Mutating a minibinder against FliW

The target is the flagellar assembly factor FliW from Eubacteriales.

Target sequence: MKIPTAHFGEVEIDDTKILIFEKGLPGLEEDKRYALLSNEDSRPVSWLQSLDNRAISLPVMDPFLVCPDYSFDISQNDVDVLAIEDIKDVYVLCILVIPQNVNAMTINLSAPVIINVRNSKGCQIILDDRKYRVRVPVAELIAKSGKGGMELC

Starting binder sequence: PLRVGLSSEERKLKAMKGIFVFLKRQVIRARKRAEENGDDEDEEELEQLEKLMSSFSEGFRERFERFMGDDDSFEAYLEDELDFDFDFEDFRYN

Computed backbone of the complex, before any changes:
């Protein structure tokens, strides 16, 4: 399908790859259908583009790229809601804040977005173990990821 | 409950290789901006990125050597990645 977007013009979306967030995202409960958009110039940043509101586009990144030791548990309730049958079908994205100076961008490691790639269902979960922060400078994670250790994240 | 994380050191090293490629691209872009414009903000950005790249590369090499055991192969591990294309499937979990 072809969808207008405020920031990327008209984009063509494979209907089988439309992501369904049945409860939306916290603060965006009305936006339930998303597409994950990528382009060469913004890699490794991708965009969760709402298909219900063309003005909503959330910058996201695979957190394991900047925090290889990132890990967390998905509750059994969320496993059941997403109908996860195999961990290999789980894809994780974290939401970014990208200021004008991109060297200062941050990643929210405490609220990962979880997608079951087998059925295209997603949700955002809130981690409650105090291990991860909401606004972590990506440059800090990159600088620390080469050194290893539990404090990196 | 279901545990999510990268299951092997090999996959963690592949993620770090992705960051190396990203940083190299950013340094190249920042160097071009500093050469064309030469203002203090562009030069400071370049210095910050070069410091970040240097710090990351040192730690990445050390982690690579602990897993692979020979630093002579680190340069070869990096050499094929100028056109590295990030693929979601390379970072699938467990």
């Amino acid at each position: 399908m072809k969808i207008p977007t405020a920031h990327f013009g008209e984009v063509e979306i494979d209907d089988t790859k439309i992501l369904i967030f049945e409860k939306g995202l916290p603060g965006l409960e009305e936006d339930k259908r998303y597409a994950l958009l990528s382009n060469e110039d913004s890699r490794p940043v991708s965009w969760l583009q709402s298909l219900d509101n063309r003005a909503i586009s959330l910058p996201v990144m695979d957190p394991f790229l900047v925090c290889p030791d990132y890990s967390f548990d998905i509750s059994q309730n969320d496993v059941d809601v997403l109908a996860i049958e195999d961990i290999k079908d789980v894809y994780v994205l974290c939401i970014l804040v990208i200021p004008q100076n991109v060297n200062a961008m941050t990643i929210n490691l405490s609220a990962p977005v979880i997608i079951n790639v087998r059925n295209s269902k997603g949700c955002q979960i809130i981690l409650d173990d105090r291990k991860y922060r909401v606004r972590v400078p990506v440059a800090e994670l990159i600088a620390k990821s080469g050194k290893g250790g539990m404090e990196l994240c | 409950p279901l545990r999510v994380g990268l299951s092997s050191e090999e996959r963690k090293l592949k993620a770090m290789k992705g960051i190396f490629v990203f940083l190299k691209r950013q340094v190249i872009r920042a160097r071009k901006r500093a050469e064309e414009n030469g203002d203090d903000e562009d030069e400071e950005e370049l210095e910050q990125l070069e410091k970040l790249m240097s710090s990351f590369s040192e730690g990445f090499r050390e982690r690579f050597e602990r897993f692979m055991g020979d630093d002579d192969s680190f340069e070869a591990y990096l050499e094929d990645e100028l056109d590295f294309d990030f693929d979601f499937e390379d970072f699938r979990y467990n």

All structures and effects on binding described here are computed predictions, not measurements.

The first candidate carries R29→L and finishes level in the prediction with the template, the best design so far. The binder's R29, in its first helix, only grazes the target's D41, and leucine finds no lasting partner. The arginine seems dispensable here, and the starting design remains the template.

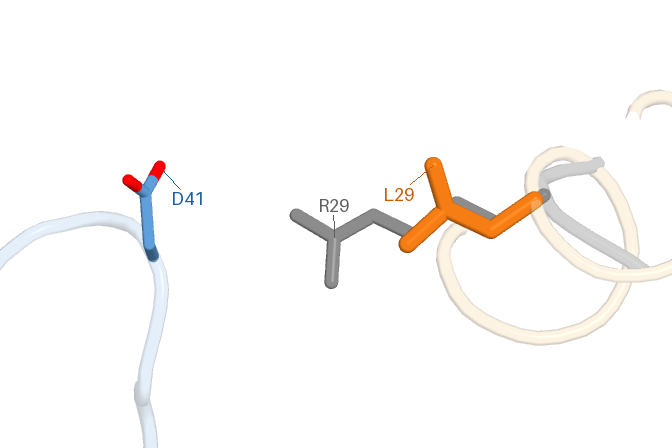
R29→L beside the target's D41, with the old side chain in gray, the new one in orange and target residues in blue. Throughout, dashed lines are the polar contacts of just the one model drawn; the text follows the consensus of the predictions, so the two can differ.

The next candidate combines A15→Y, R25→S and F60→H, and comes out behind. In the template, A15 brushes the target's F64 and L65, R25 lies near the similarly charged target R43, and F60 skims the target's G146. The mutant cannot be placed reliably on FliW. Tyrosine may crowd a space suited to alanine, but any of the three could be responsible.

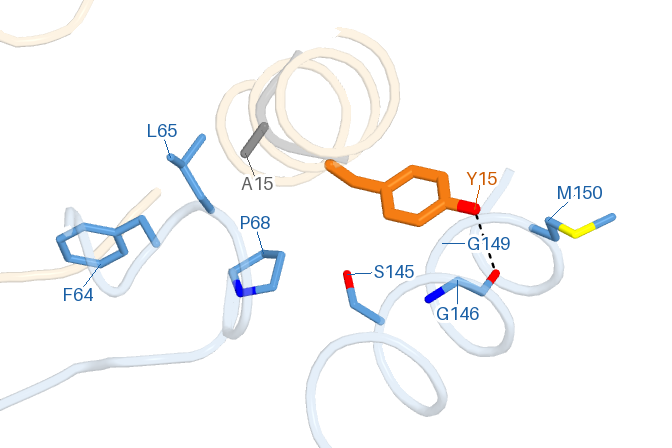
A15→Y with the target's F64, L65, P68, S145 and G146.

With V4→Y, L52→I and F56→Y, the prediction again falls behind. The binder's V4 sits in a strand, pairing its backbone with the target's F72 and packing against F72 and I74. In the second helix, L52 rests on the target's A139, I142 and A143, and F56 on I142. No dependable complex emerges, perhaps because these nonpolar contacts are sensitive to shape or to added hydroxyl groups.

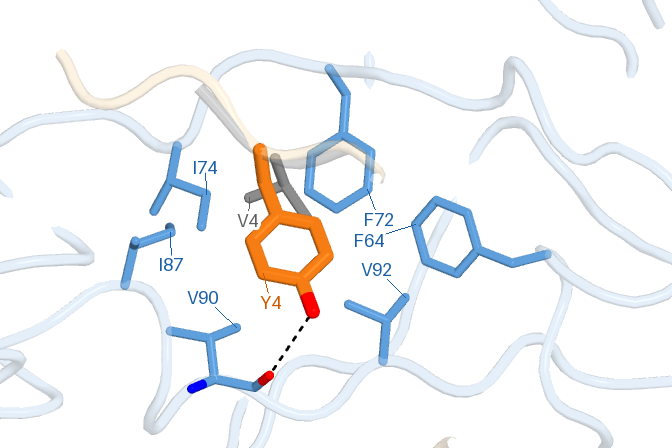
V4→Y among the target's F64, F72, I74, I87, V90 and V92.

L6→K, G59→N and Y93→K together leave predicted binding about where it was. The loop residue L6 lies against the target's F64 and P68, a contact lysine gives up, while N59 settles onto the target's G146. Neither residue at binder position 93 has a steady partner. Elsewhere a salt bridge disappears and some packing appears, so gains and losses may cancel. The template is kept.

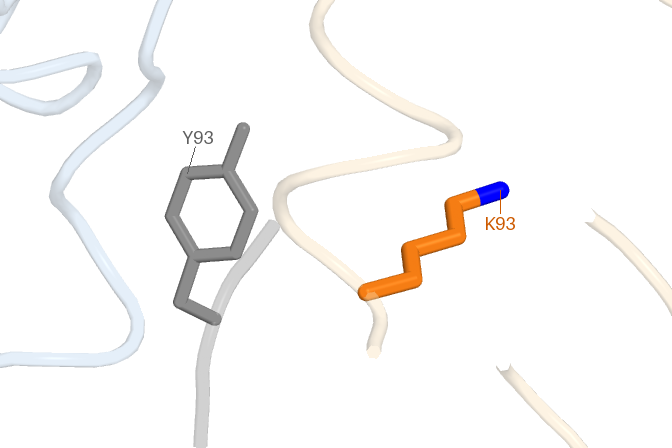
Y93→K, with the old binder laid onto the new pose and no target residue close enough to draw.

Pairing R3→M with L52→A puts the candidate far behind, with no trustworthy arrangement of the complex. R3 had offered a hydrogen bond to the target's S71 and a salt bridge to D73, though close to the positive K131. Alanine at binder position 52 removes most of the side chain that covered the target's A139, I142 and A143. Either loss could matter.

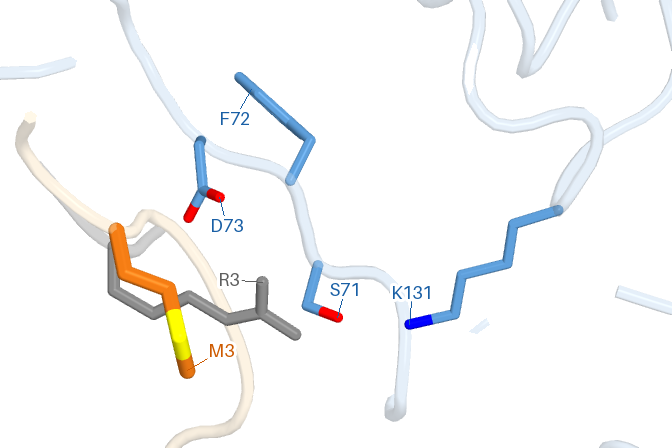
R3→M near the target's S71, F72, D73 and K131.

F91→W and R92→V, in the binder's tail, make no appreciable difference to the prediction. Tryptophan loses phenylalanine's faint touch on the target's D62, while valine reaches the target's L36, where arginine had no regular contact. Neither mutation is retained.

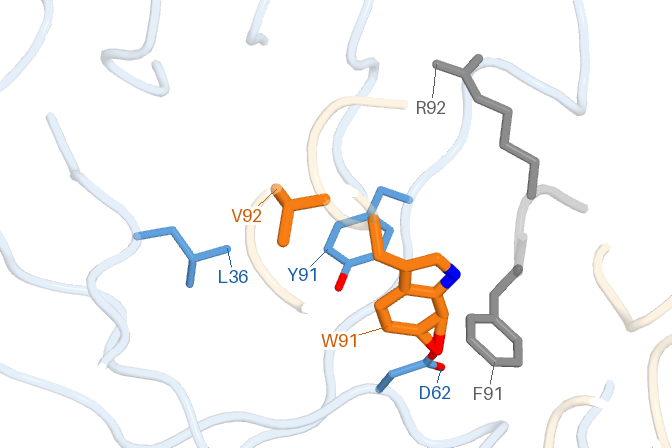
R92→V and F91→W with the target's L36, D62 and Y91, the old binder laid onto the new pose.

The single mutation G59→E comes out behind. Glycine, in the second helix, barely meets the target's G146, and the glutamate version has no reliable placement. Since asparagine was accommodated here alongside other mutations, glutamate's extra length or charge may be the difficulty, though the contacts do not settle it.

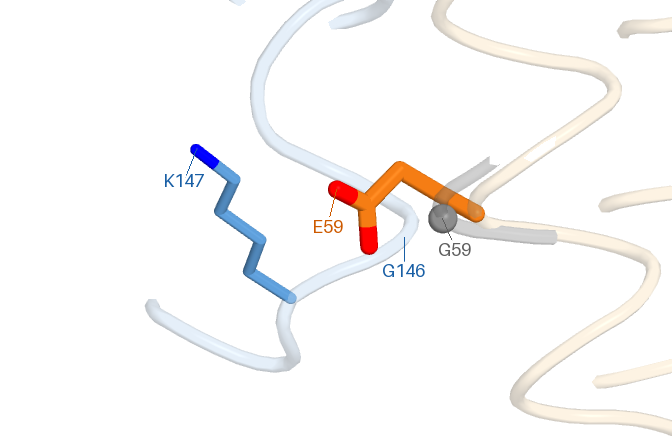
G59→E beside the target's G146 and K147.

A candidate with R3→M, I19→T and R92→L comes out far ahead in the prediction and becomes the template. I19, in the first helix, packed against the target's L65, V66 and I142. Threonine keeps the I142 contact and adds a hydrogen bond to the backbone of L65, plausibly because it combines a compact branched shape with a hydroxyl. M3 gives up arginine's polar contacts but also its proximity to the target's K131, and L92 holds nothing steadily. The credit cannot be divided, but the tolerance of M3 here points toward L52→A as the cause of the earlier large setback.

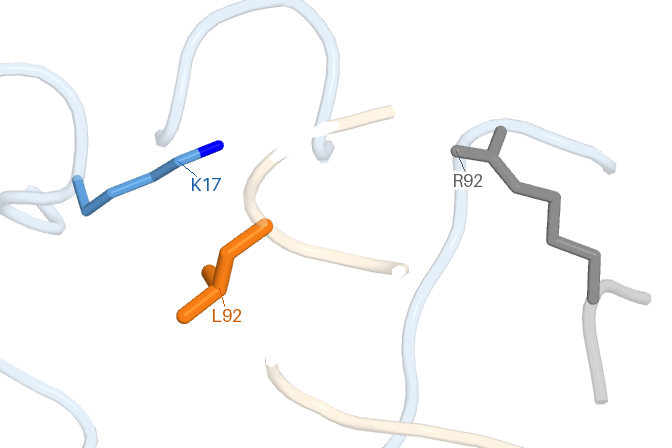
R92→L near the target's K17, with the old binder laid onto the new pose.

K12→R and F88→D move the prediction ahead again, and both are carried forward. Arginine in the first helix preserves lysine's packing on the target's P68 and D69 and its salt bridge to D69. D88 abandons phenylalanine's contacts with the target's L36, Y91 and L93, while the neighboring binder residue D87 gains a salt bridge to the target's R43. A repositioned tail or arginine's broader charged group could account for the gain.

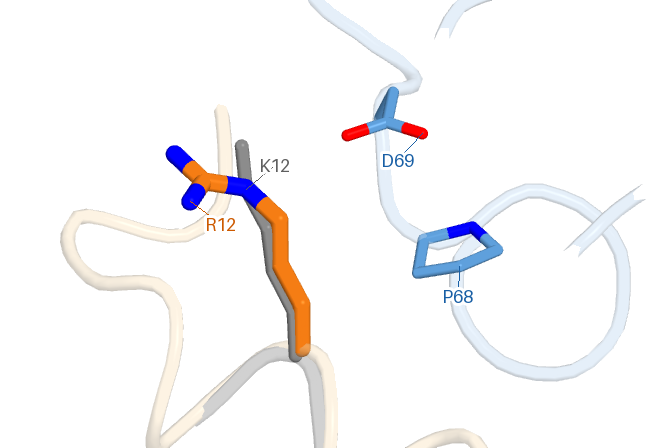
K12→R against the target's P68 and D69.

The combination of L6→K, R12→K and F91→D lands far behind. K6 loses the target's F64, K12 keeps the salt bridge to D69 but packs only on P68, and D91 makes just a glancing contact with the target's Y91. Hydrogen bonds to the target's N103 and S145 also vanish. Both lysines have appeared without such a penalty, so the aspartate or the combination may be at fault.

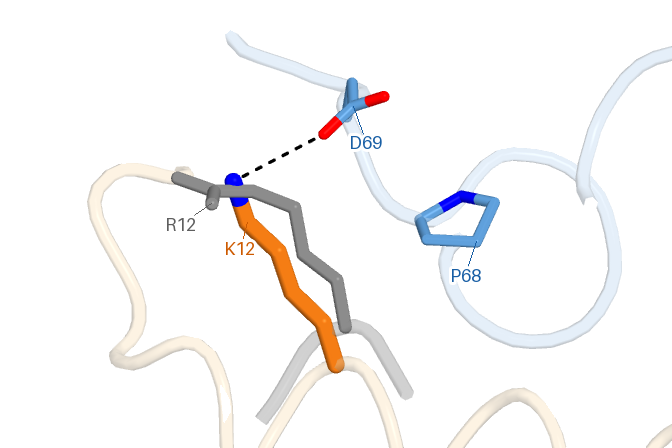
R12→K against the target's P68 and D69.

L2→M, R12→A and R25→K also leave the candidate far behind, this time without a credible complex. In the template, L2 pairs its backbone with the target's I74 and packs on V79 and I87, while R25 hydrogen bonds to the backbone of the target's E40. Alanine at binder position 12 cannot form the salt bridge to the target's D69, a plausible cost that is not tested separately.

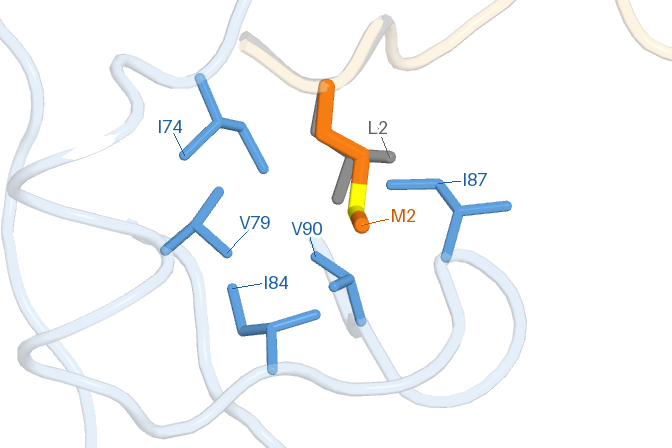
L2→M among the target's I74, V79, I84, I87 and V90.

On its own, F22→W comes out ahead in the prediction and gives a new template. Phenylalanine, in the first helix, lay against the target's R43 and P44. Tryptophan keeps P44 and extends to M61, M105 and V138, suggesting that its larger ring fills a hydrophobic hollow that phenylalanine left partly empty. The binder's Y93 also comes to rest on the target's D62.

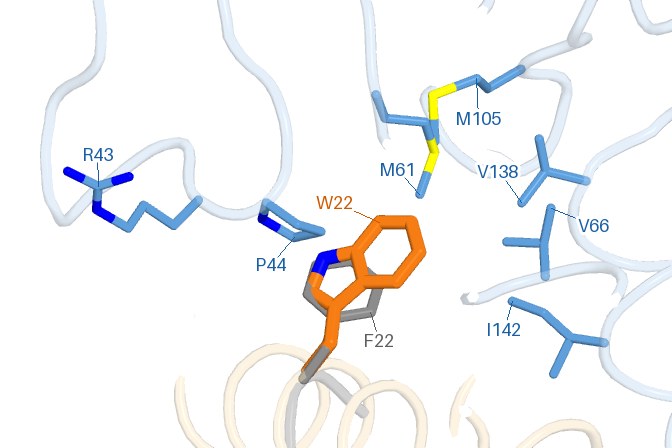
F22→W among the target's R43, P44, M61, M105 and V138.

With L2→I and M3→R, the prediction holds steady and the template stands. Isoleucine maintains the backbone pairing and adds side-chain contacts with the target's I74 and I84. Arginine recovers its bonds to the target's S71 and D73, along with its nearness to K131. More contacts bring no evident benefit, and methionine at binder position 3 appears inessential to the earlier gain.

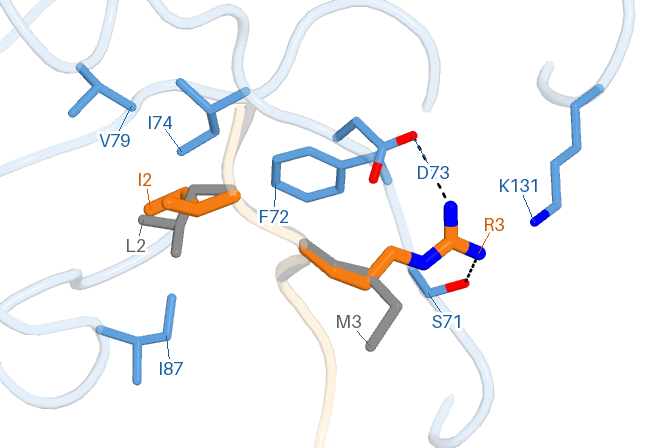
L2→I and M3→R along the target's S71, F72, D73 and I74, with V79, I87 and K131 nearby.

A76→D produces an effective tie in the prediction and is not adopted. Neither side chain at this position in the binder's third helix keeps contact with FliW, which probably explains why the added charge matters little.

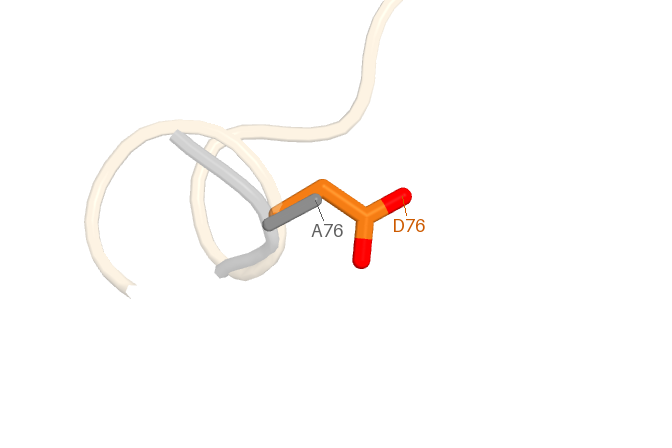
A76→D, with no target residue close enough to draw.

L6→E alone drops the candidate far behind. Glutamate loses leucine's packing on the target's F64, and the binder's M16 parts from the target's P68 and S145, although some packing appears elsewhere. Lysine once gave up the same F64 contact with no net penalty, so lost packing may be only part of the explanation. A negative charge may be especially unwelcome near a target segment that includes D62 and D69.

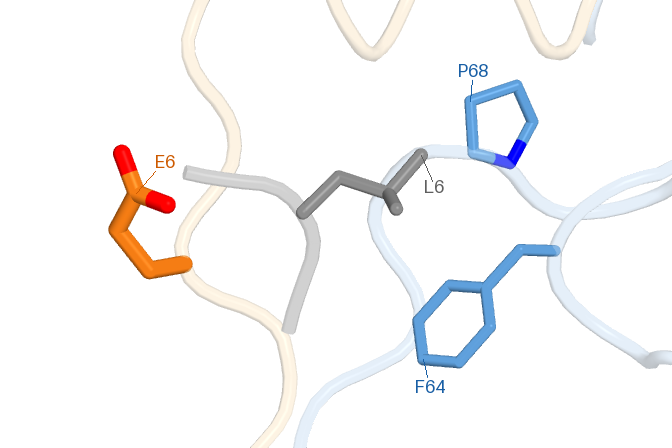
L6→E beside the target's F64 and P68.

F91→Y comes out even with the template in the prediction. Tyrosine packs on the target's L65, where phenylalanine had no lasting contact, but the binder's Y93 leaves the target's D62. One tail contact seems to replace another, and the template is unchanged.

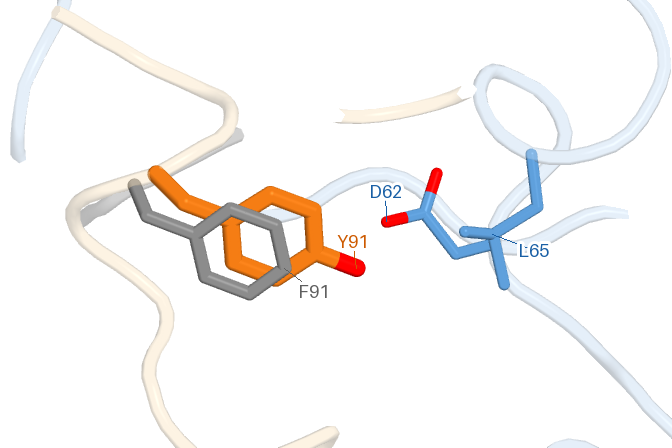
F91→Y near the target's D62 and L65.

The best design overall is the template that gained F22→W and already carried R3→M, K12→R, I19→T, F88→D and R92→L. It comes out far ahead of the starting binder in the prediction, with a confidently modelled interface.

Final binder sequence: PLMVGLSSEERRLKAMKGTFVWLKRQVIRARKRAEENGDDEDEEELEQLEKLMSSFSEGFRERFERFMGDDDSFEAYLEDELDFDFDDEDFLYN

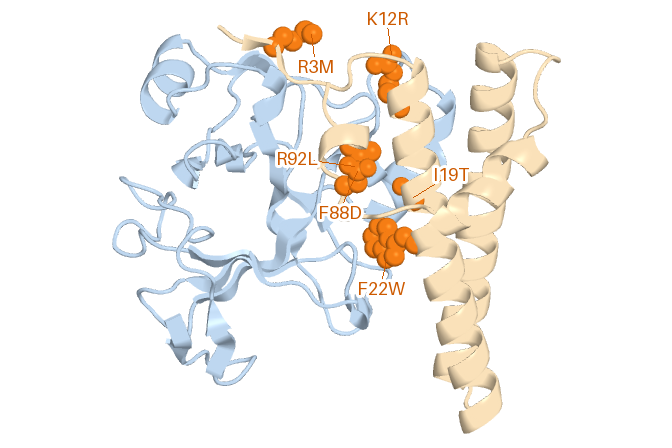
The final complex, with the target in pale blue, the binder in pale orange and the side chains that differ from the start as orange spheres.

The predictions favor a binder that pairs a strand with FliW's F72 and I74, using aliphatic side chains at binder positions 2 and 4, and keeps leucine at position 6 against the target's F64. The clearest single gain is tryptophan at binder position 22, reaching the target's P44, M61, M105 and V138. The binder's L23, L52 and F56 supply nonpolar cover around the target's I142. Among polar contacts, the favored design has R12 bridging to the target's D69, T19 bonding to the backbone of the target's L65, and D87 pairing with the target's R43, though none is tested alone.

The predictions disfavor glutamate at binder positions 6 and 59. Less certainly, because these mutations came in groups, they argue against tyrosine at 4, 15 or 56, alanine at 12, aspartate at 91, and shrinking or reshaping L52. Binder positions 3, 29, 76 and 92 appear more permissive.